The surface this binder covers is a face formed by helices of the target, a DUF4404 family protein from an Actinomycetes bacterium, and it mixes charged and nonpolar side chains. The binder is a nanobody, with three variable loops, CDR1 to CDR3, on a framework. Every structure and binding effect described here comes from computation, and none was measured.

Target sequence: MPDDLEMLLERIRALIDANAEGAGLPRREVEPTLTEGYARALELDAECLRLEHRIDRLTMEIAAGHEVPAGKLSGLLRRLHETEQRGIQLRSLLAPLRELVAKAA

Starting nanobody: QVQLVESGGGLVQAGGSLRLSCVVSGSVSSNDGAGWYRQAPGKQRELVAAIVSSGIIIYVDSVKGRFTISKDNAKKTVYLQMNSLKPEDTADYFCNLFDFITKKNDVWGQGTQVTVSS

The two are predicted to dock like this:
């Protein structure tokens, strides 16, 4: 869900900011959010693959001369782009978060 | 130069167990993670479980509590213990190494078939 991802991103940013302001965070305070971030990134990857497969099939239908609903291809392409951008955004924050966990004692 | 060889698949009745092994040979420059994926006929490949270098383990909901991923660094082997198998678990199972965040060193094995009869 878009709202769930934005809340996760805010939590990741808060952890990164809190560590920069203090003496560091214990691993157990960061690890659950990092785990959720990995899981969400994998979910976004899976959605991209599903969208790519649907786009490939729709493109084949169009090339074969079949009628398709107006706007369906452009809608799938928009959803794919948005999902890809969310994945990039999430991973840009997961990289520093992973380093916090690696440095935590 | 990195090669992955999966083994341990086979035919098993529902409720049974299998242990998959993935032996890594060659030099690996990345120290991030490994995953098990599966692909049923006519479906897209999907993640089953992943273990990353920090020790974090991720499972998809459909296998939580039934499957366990682990690794043995001395043997360069990644395992997937599959318990309480269901017909829905029938698929080719693939081992994968990659840096989970950067997606570098994306290496796949050839897979091992798991068939769960009802």

Residues are numbered sequentially along each chain, without an antibody numbering scheme. All mutations are in the nanobody. Each mutant is built on the running best and compared with it, beginning with the starting design.

What does S54E/T102Y do to the starting design? Ser54 lies in CDR2 and Thr102 in CDR3, and neither has contacts to report, since the start has no reliable placement on the target. The modelled interaction gets stronger, and this mutant becomes the running best. Glu54 forms a salt bridge with the target's Arg98, hydrogen-bonds to Tyr38 and, through backbone, to Arg27, and rests against Tyr38 and Val101. Tyr102 makes no lasting contact. An acid near arginines is a plausible help, though neither mutation is tested alone.

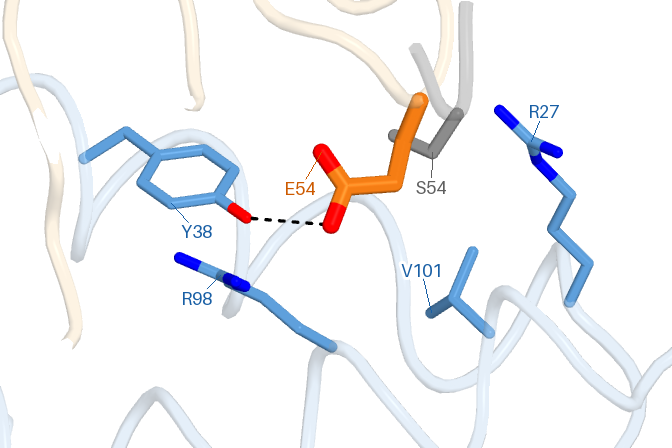
S54E with target Arg27, Tyr38, Arg98 and Val101, showing the old side chain in gray, the new one in orange and the target's residues in blue. Each close-up shows one of several predicted models, with close polar atoms joined by dashes; the text goes by what most predictions agree on, which may be fewer bonds.

How does D32E/V52Y/G55W/F100L fare? In CDR1, Asp32 pairs with the target's Arg98. In CDR2, Val52 leans on target Tyr38 and Gly55 grazes Arg27, while Phe100 in CDR3 lies against target Tyr38, Ala41, Leu42 and Arg91. Computed binding goes down sharply, and no dependable pose remains. Added bulk in CDR2 or the missing ring at 100 could be responsible.

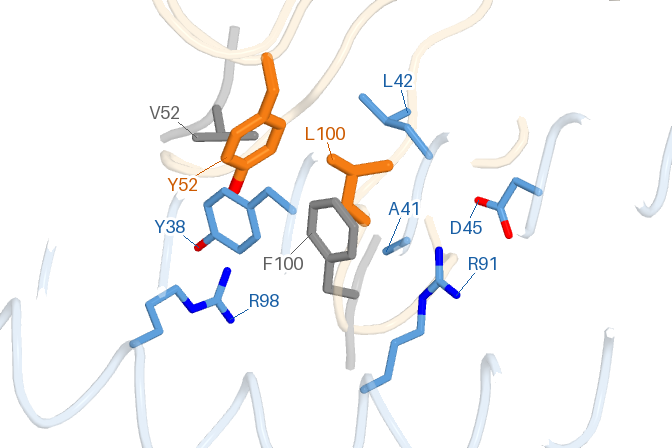
F100L and V52Y with target Tyr38, Ala41, Leu42, Asp45, Arg91 and Arg98.

What about G33D? Gly33, in CDR1, has no regular contact with the target. The mutation is computed to be strongly favorable and is carried forward. Asp33 only brushes target Arg98, but the nanobody shifts: its framework residue Lys43 reaches target His53, and its Gln44 trades Arg50 for Leu49 and Glu52. The salt bridge from nanobody Asp32 and the packing of Ile58 on target Ala39 are lost. Attraction to Arg98 may contribute, but the contacts hardly explain so large a gain.

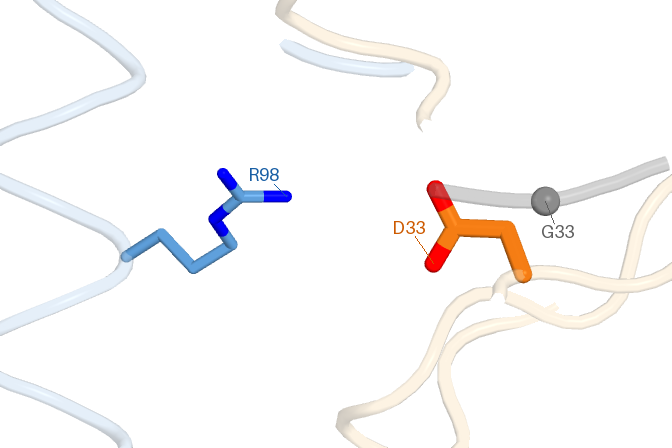
G33D with target Arg98.

What comes of V52F/Y59V/I101W/Y102D? Val52 touches the target's Tyr38, and Tyr59 of CDR2 skims Leu42 and Glu43. In CDR3, Ile101 sits among target Tyr38, Leu94, Ala95 and Arg98, with a backbone hydrogen bond to Arg91, and Tyr102 grazes Ala95 and Arg98. Computed binding stays about level, so the running best stands. Phe52 and Trp101 keep their predecessors' packing partners, though the bond to Arg91 gives way to packing, and Val59 and Asp102 hold no contact. The larger rings seem to be accommodated, unless gains and losses cancel.

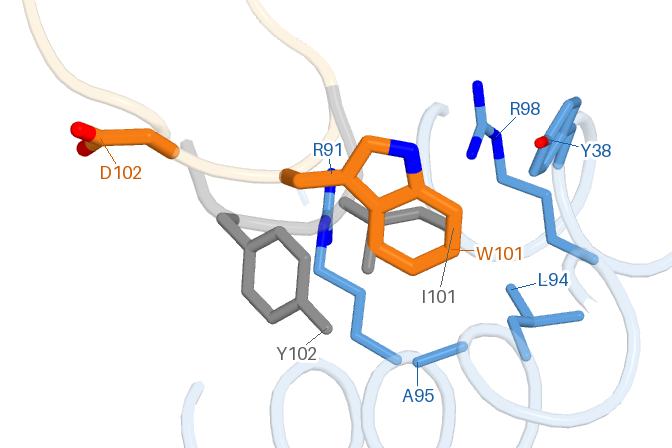
I101W and Y102D with target Tyr38, Arg91, Leu94, Ala95 and Arg98.

And A34G/I57P/F98G/F100Y? Ala34 in CDR1, Ile57 in CDR2 and Phe98 in CDR3 have no persistent target contacts. Phe100 lies against target Tyr38, Ala41, Leu42 and Arg91, with a backbone hydrogen bond to Arg91. Here the modelled interaction gets stronger, and all four mutations join the running best.

Tyr100 keeps Tyr38, Leu42 and the backbone bond, while the other three still make no contact. Nanobody Asp33 now packs against and hydrogen-bonds to target Tyr38 and forms a salt bridge with Arg98, as the framework lets go of target His53 and Glu52. Glycine and proline alter backbone freedom and may help the loops settle, but no single mutation can be credited.

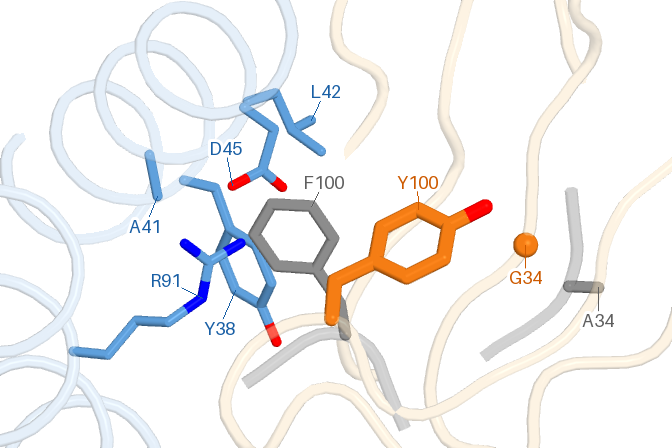
F100Y and A34G with target Tyr38, Ala41, Leu42, Asp45 and Arg91.

Does K103R make a difference? Lys103 in CDR3 forms a salt bridge with the target's Asp45 and lies against Arg91, despite their shared positive charge. Computed binding is essentially unchanged, and lysine stays. Arg103 makes the same contacts, so either long, positive side chain appears to serve.

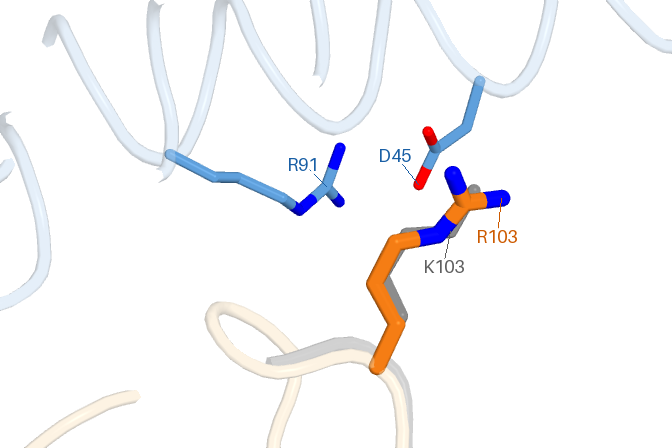
K103R with target Asp45 and Arg91.

What happens with I58Q/K103E? Ile58 in CDR2 rests on the target's Tyr38 and Ala39, and Lys103 pairs with Asp45. The combination is computed to be highly unfavorable, leaving no settled pose. Glutamate would face Asp45 with a like charge, and glutamine would bring a polar group to a nonpolar contact. Either could account for the loss.

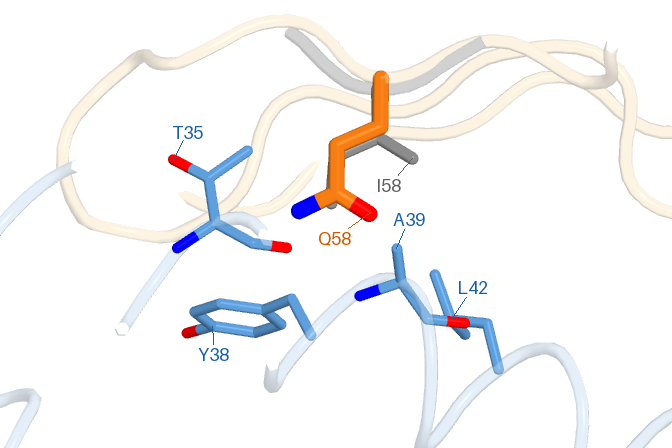
I58Q, overlaid on the running best's pose, with target Thr35, Tyr38, Ala39 and Leu42.

Where does P57D/Y102F lead? Pro57 makes no lasting contact, and Tyr102 sits against the target's Ala95. Computed binding goes down. Phe102 keeps Ala95 and Asp57 just reaches target Thr35. Nanobody Glu54 and Ile56 gain some packing, but Asp33 loses target Tyr38. Removing proline's rigidity may rearrange the loops, although the lost hydroxyl at 102 could also matter.

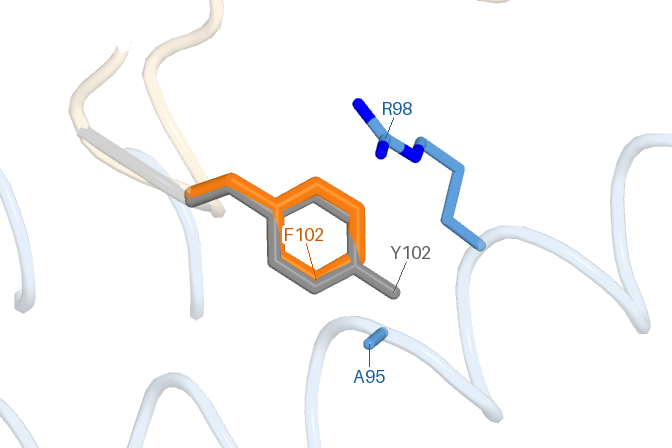
Y102F with target Ala95 and Arg98.

What is the effect of D33Y? Asp33 touches and hydrogen-bonds to the target's Tyr38 and pairs with Arg98. The modelled interaction gets much weaker. Tyr33 merely skims target Leu42. Although nanobody Tyr100 gains contacts with target Ala41 and Leu42, Ile101 loses its bond to Arg91 and Lys103 its salt bridge to Asp45. A bulky neutral ring apparently cannot replace the small acid, and the disturbance spreads to CDR3.

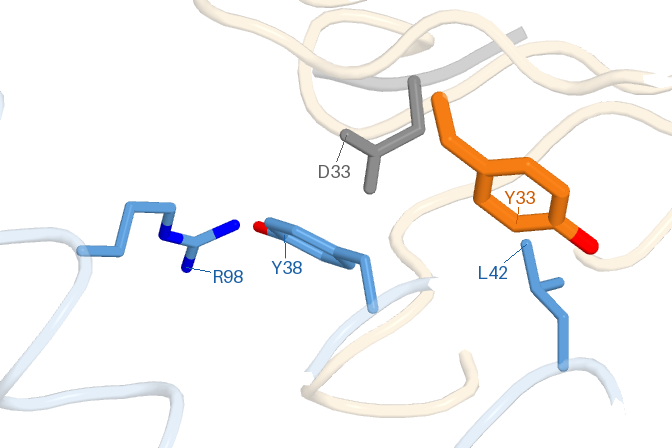
D33Y with target Tyr38, Leu42 and Arg98.

How about D33K/I101K? Asp33 and Ile101 both meet the target's Tyr38 and Arg98, and Ile101 also covers Leu94 and Ala95. Computed binding goes down steeply, with no trustworthy pose left. Both lysines would bring positive charge toward Arg98, and one would occupy a largely nonpolar patch, so each is suspect.

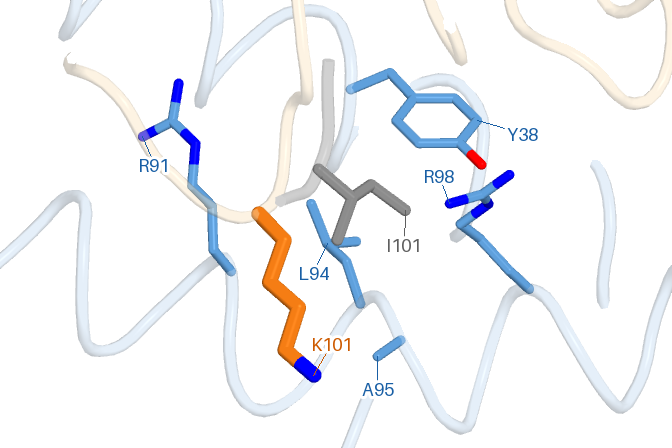
I101K with target Tyr38, Arg91, Leu94, Ala95 and Arg98.

What follows from D33N/K103A? Each original residue forms a salt bridge, Asp33 with target Arg98 and Lys103 with target Asp45. The change is computed to be very unfavorable. Asn33 has only glancing contact with Tyr38 and Arg98, and Ala103 has none; new packing of nanobody Asn31 on Arg98 does not compensate. Asparagine preserves aspartate's shape, which points to lost charge, at one position or both.

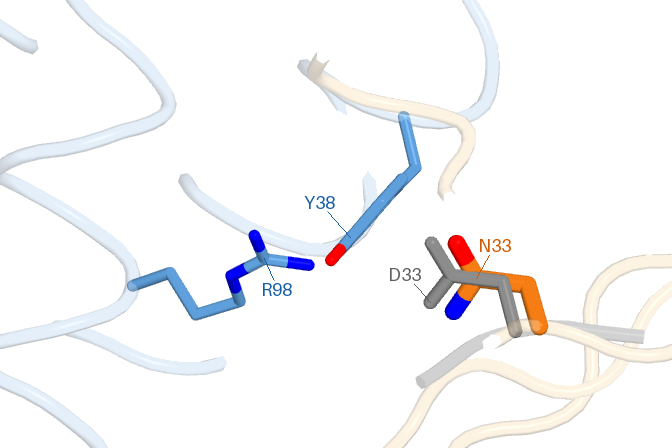
D33N with target Tyr38 and Arg98.

How does D32S compare? Asp32 in CDR1 forms its own salt bridge with the target's Arg98. The modelled interaction holds roughly steady, and Asp32 is retained. Ser32 hydrogen-bonds to the same arginine. A neutral polar partner seems sufficient here, perhaps because nanobody Asp33 and Asp99 already supply negative charge.

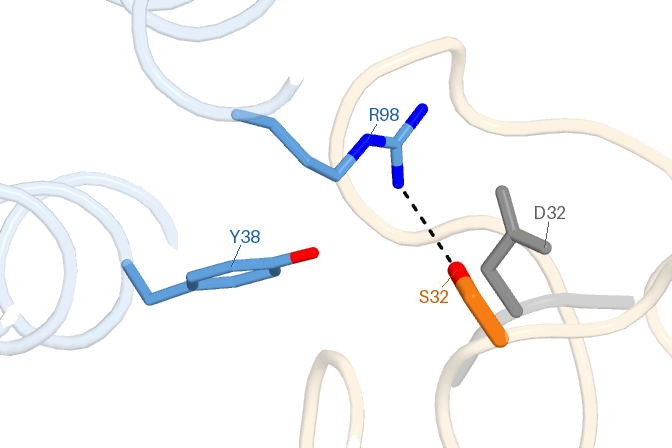
D32S with target Tyr38 and Arg98.

What does D33V/I56Y/I58L/I101Y bring? Asp33 engages the target's Tyr38 and Arg98. Ile56 in CDR2 lies on target Glu31 and Thr35, Ile58 on Tyr38 and Ala39, and Ile101 between Tyr38 and the stretch from Leu94 to Arg98. Computed binding goes far down, and the nanobody has no reliable placement. Losing the acid at 33 may be enough, but the reshaped packing at the other sites cannot be excluded.

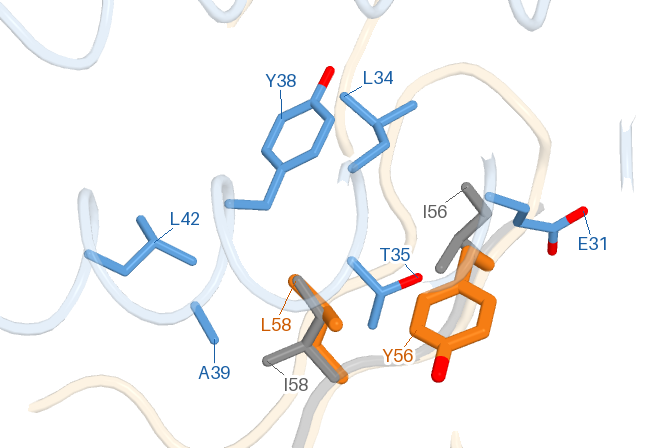
I56Y and I58L, overlaid on the running best's pose, with target Glu31, Leu34, Thr35, Tyr38, Ala39 and Leu42.

And what of I56V/I101Y? Ile56 touches the target's Glu31 and Thr35, while Ile101 fits among Tyr38, Leu94, Ala95 and Arg98. This pair is computed to be strongly unfavorable, and no firm pose emerges. Valine removes just one carbon, making tyrosine the likelier cause. Size alone is a doubtful explanation, since tryptophan was accommodated at 101 in an earlier design with other mutations.

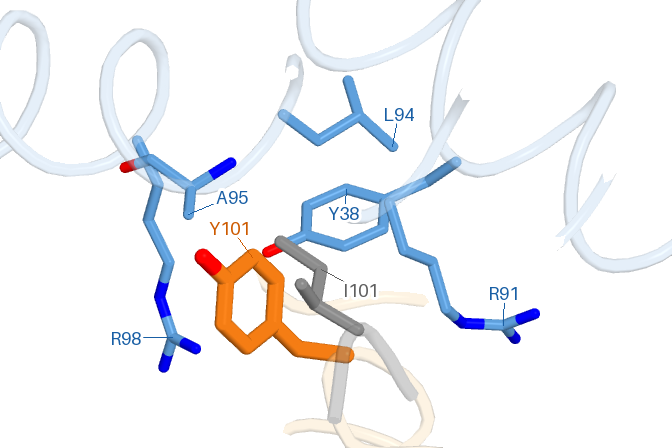
I101Y with target Tyr38, Arg91, Leu94, Ala95 and Arg98.

How does D32V/I101T turn out? Asp32 pairs with the target's Arg98, and Ile101 combines nonpolar packing with its backbone bond to Arg91. The modelled interaction gets far weaker. Val32 makes no steady contact. Thr101 hydrogen-bonds to target Tyr38 and Arg98 but packs only against Ala95. Nanobody Asp33 loses Tyr38, and Asp99 loses Arg98. The new hydrogen bonds seem a poor exchange for the lost packing and charge pairing.

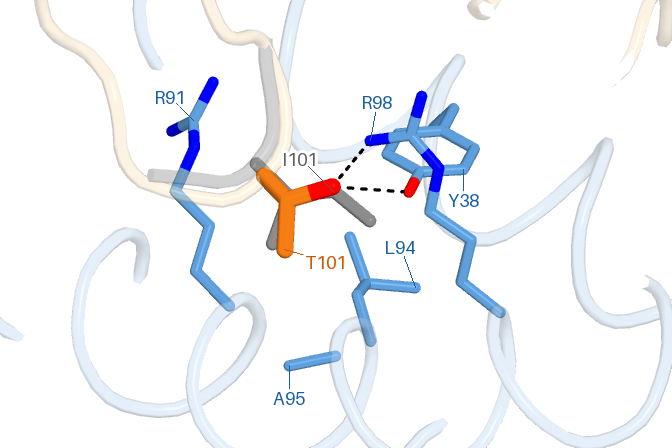
I101T with target Tyr38, Arg91, Leu94, Ala95 and Arg98.

What results from D32F/A50V/E54K/Y102F? Asp32 pairs with the target's Arg98, and Tyr102 rests on Ala95. In CDR2, Ala50 grazes target Leu42, and Glu54 by now only brushes Arg27. Computed binding goes down by a wide margin. Phe32 and Val50 hold no contact, Phe102 keeps Ala95, and Lys54 sits near the like-charged Arg27. Nanobody Tyr100 gains contacts, but Asp33 parts from target Tyr38. Stripping acids from an arginine-rich area is a likely contributor.

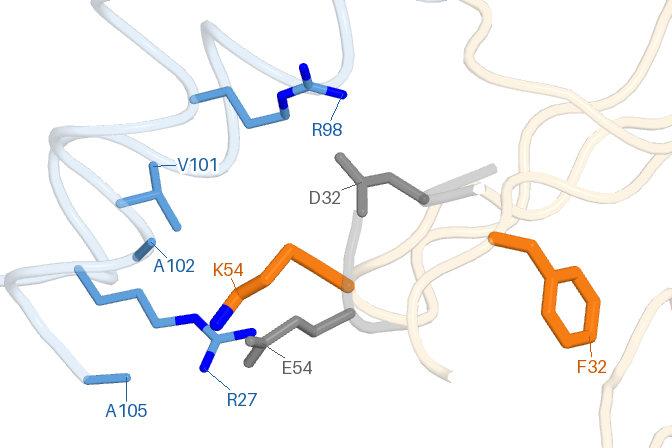
E54K and D32F with target Arg27, Arg98, Val101, Ala102 and Ala105.

What does I101L do? Ile101 nestles against the target's Tyr38, Leu94, Ala95 and Arg98 and makes a backbone bond to Arg91. The modelled interaction gets markedly weaker. Leu101 keeps most of these contacts and adds packing on Arg91, but no longer touches Tyr38. Nanobody Asp33 loses both Tyr38 and Arg98, despite added packing from CDR2. Leucine is as large and as nonpolar as isoleucine, so shape probably matters, perhaps by keeping Tyr38 placed for Asp33.

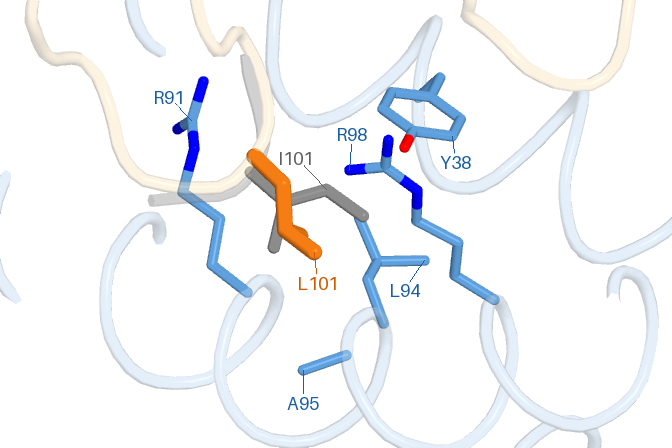
I101L with target Tyr38, Arg91, Leu94, Ala95 and Arg98.

How does A50P perform? Ala50, at the base of CDR2, has only slight contact with the target's Leu42. The mutation is computed to be heavily unfavorable. Pro50 packs properly against Leu42, and nanobody Gln44 and Ile58 gain contacts, yet Asp33 again loses target Tyr38 and Arg98. Proline cannot donate a backbone hydrogen bond and may distort the strand supporting the loop.

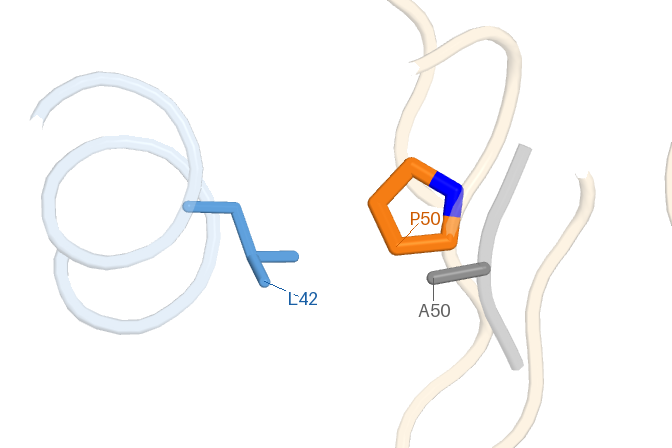
A50P with target Leu42.

The best design overall is therefore the one carrying G33D/A34G/S54E/I57P/F98G/F100Y/T102Y. Its computed binding is far stronger than the start's, and its interface is predicted with confidence.

Final nanobody: QVQLVESGGGLVQAGGSLRLSCVVSGSVSSNDDGGWYRQAPGKQRELVAAIVSEGIPIYVDSVKGRFTISKDNAKKTVYLQMNSLKPEDTADYFCNLGDYIYKKNDVWGQGTQVTVSS

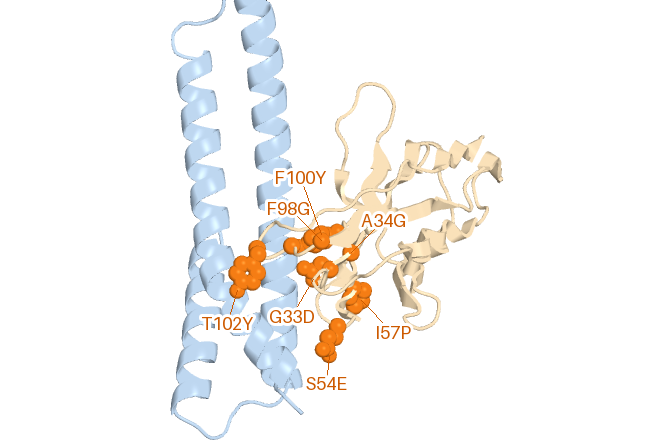
The whole final complex, with the target in pale blue, the binder in pale orange and the side chains that differ from the start as orange spheres.

The predictions favor a binder centered on the target's Tyr38 and Arg98. Nanobody position 33 does best with aspartate, which engages both, while Asp99 and a small polar residue at 32, aspartate or serine, also meet Arg98. Position 101 favors isoleucine, fitted against target Tyr38, Leu94 and Ala95, and an aromatic ring at 100 covers Tyr38 and Leu42. Lysine or arginine at 103 pairs with target Asp45. Nanobody Val52, Ile56 and Ile58 add nonpolar packing along the helix bearing Tyr38, with Tyr102 and the framework's Gln44 and Leu47 extending the contact, though none of these was tested alone.

The predictions argue against tyrosine at 33, leucine at 101 and proline at 50. Less certainly, because the mutations came in groups, they disfavor positive charge near the target's Arg27 and Arg98, loss of positive charge opposite Asp45, and polar replacements for the packing isoleucines. Above all, they favor keeping the nanobody's Asp33 engaged with the target's Tyr38 and Arg98, since extra contacts elsewhere repeatedly fail to make up for disturbing it.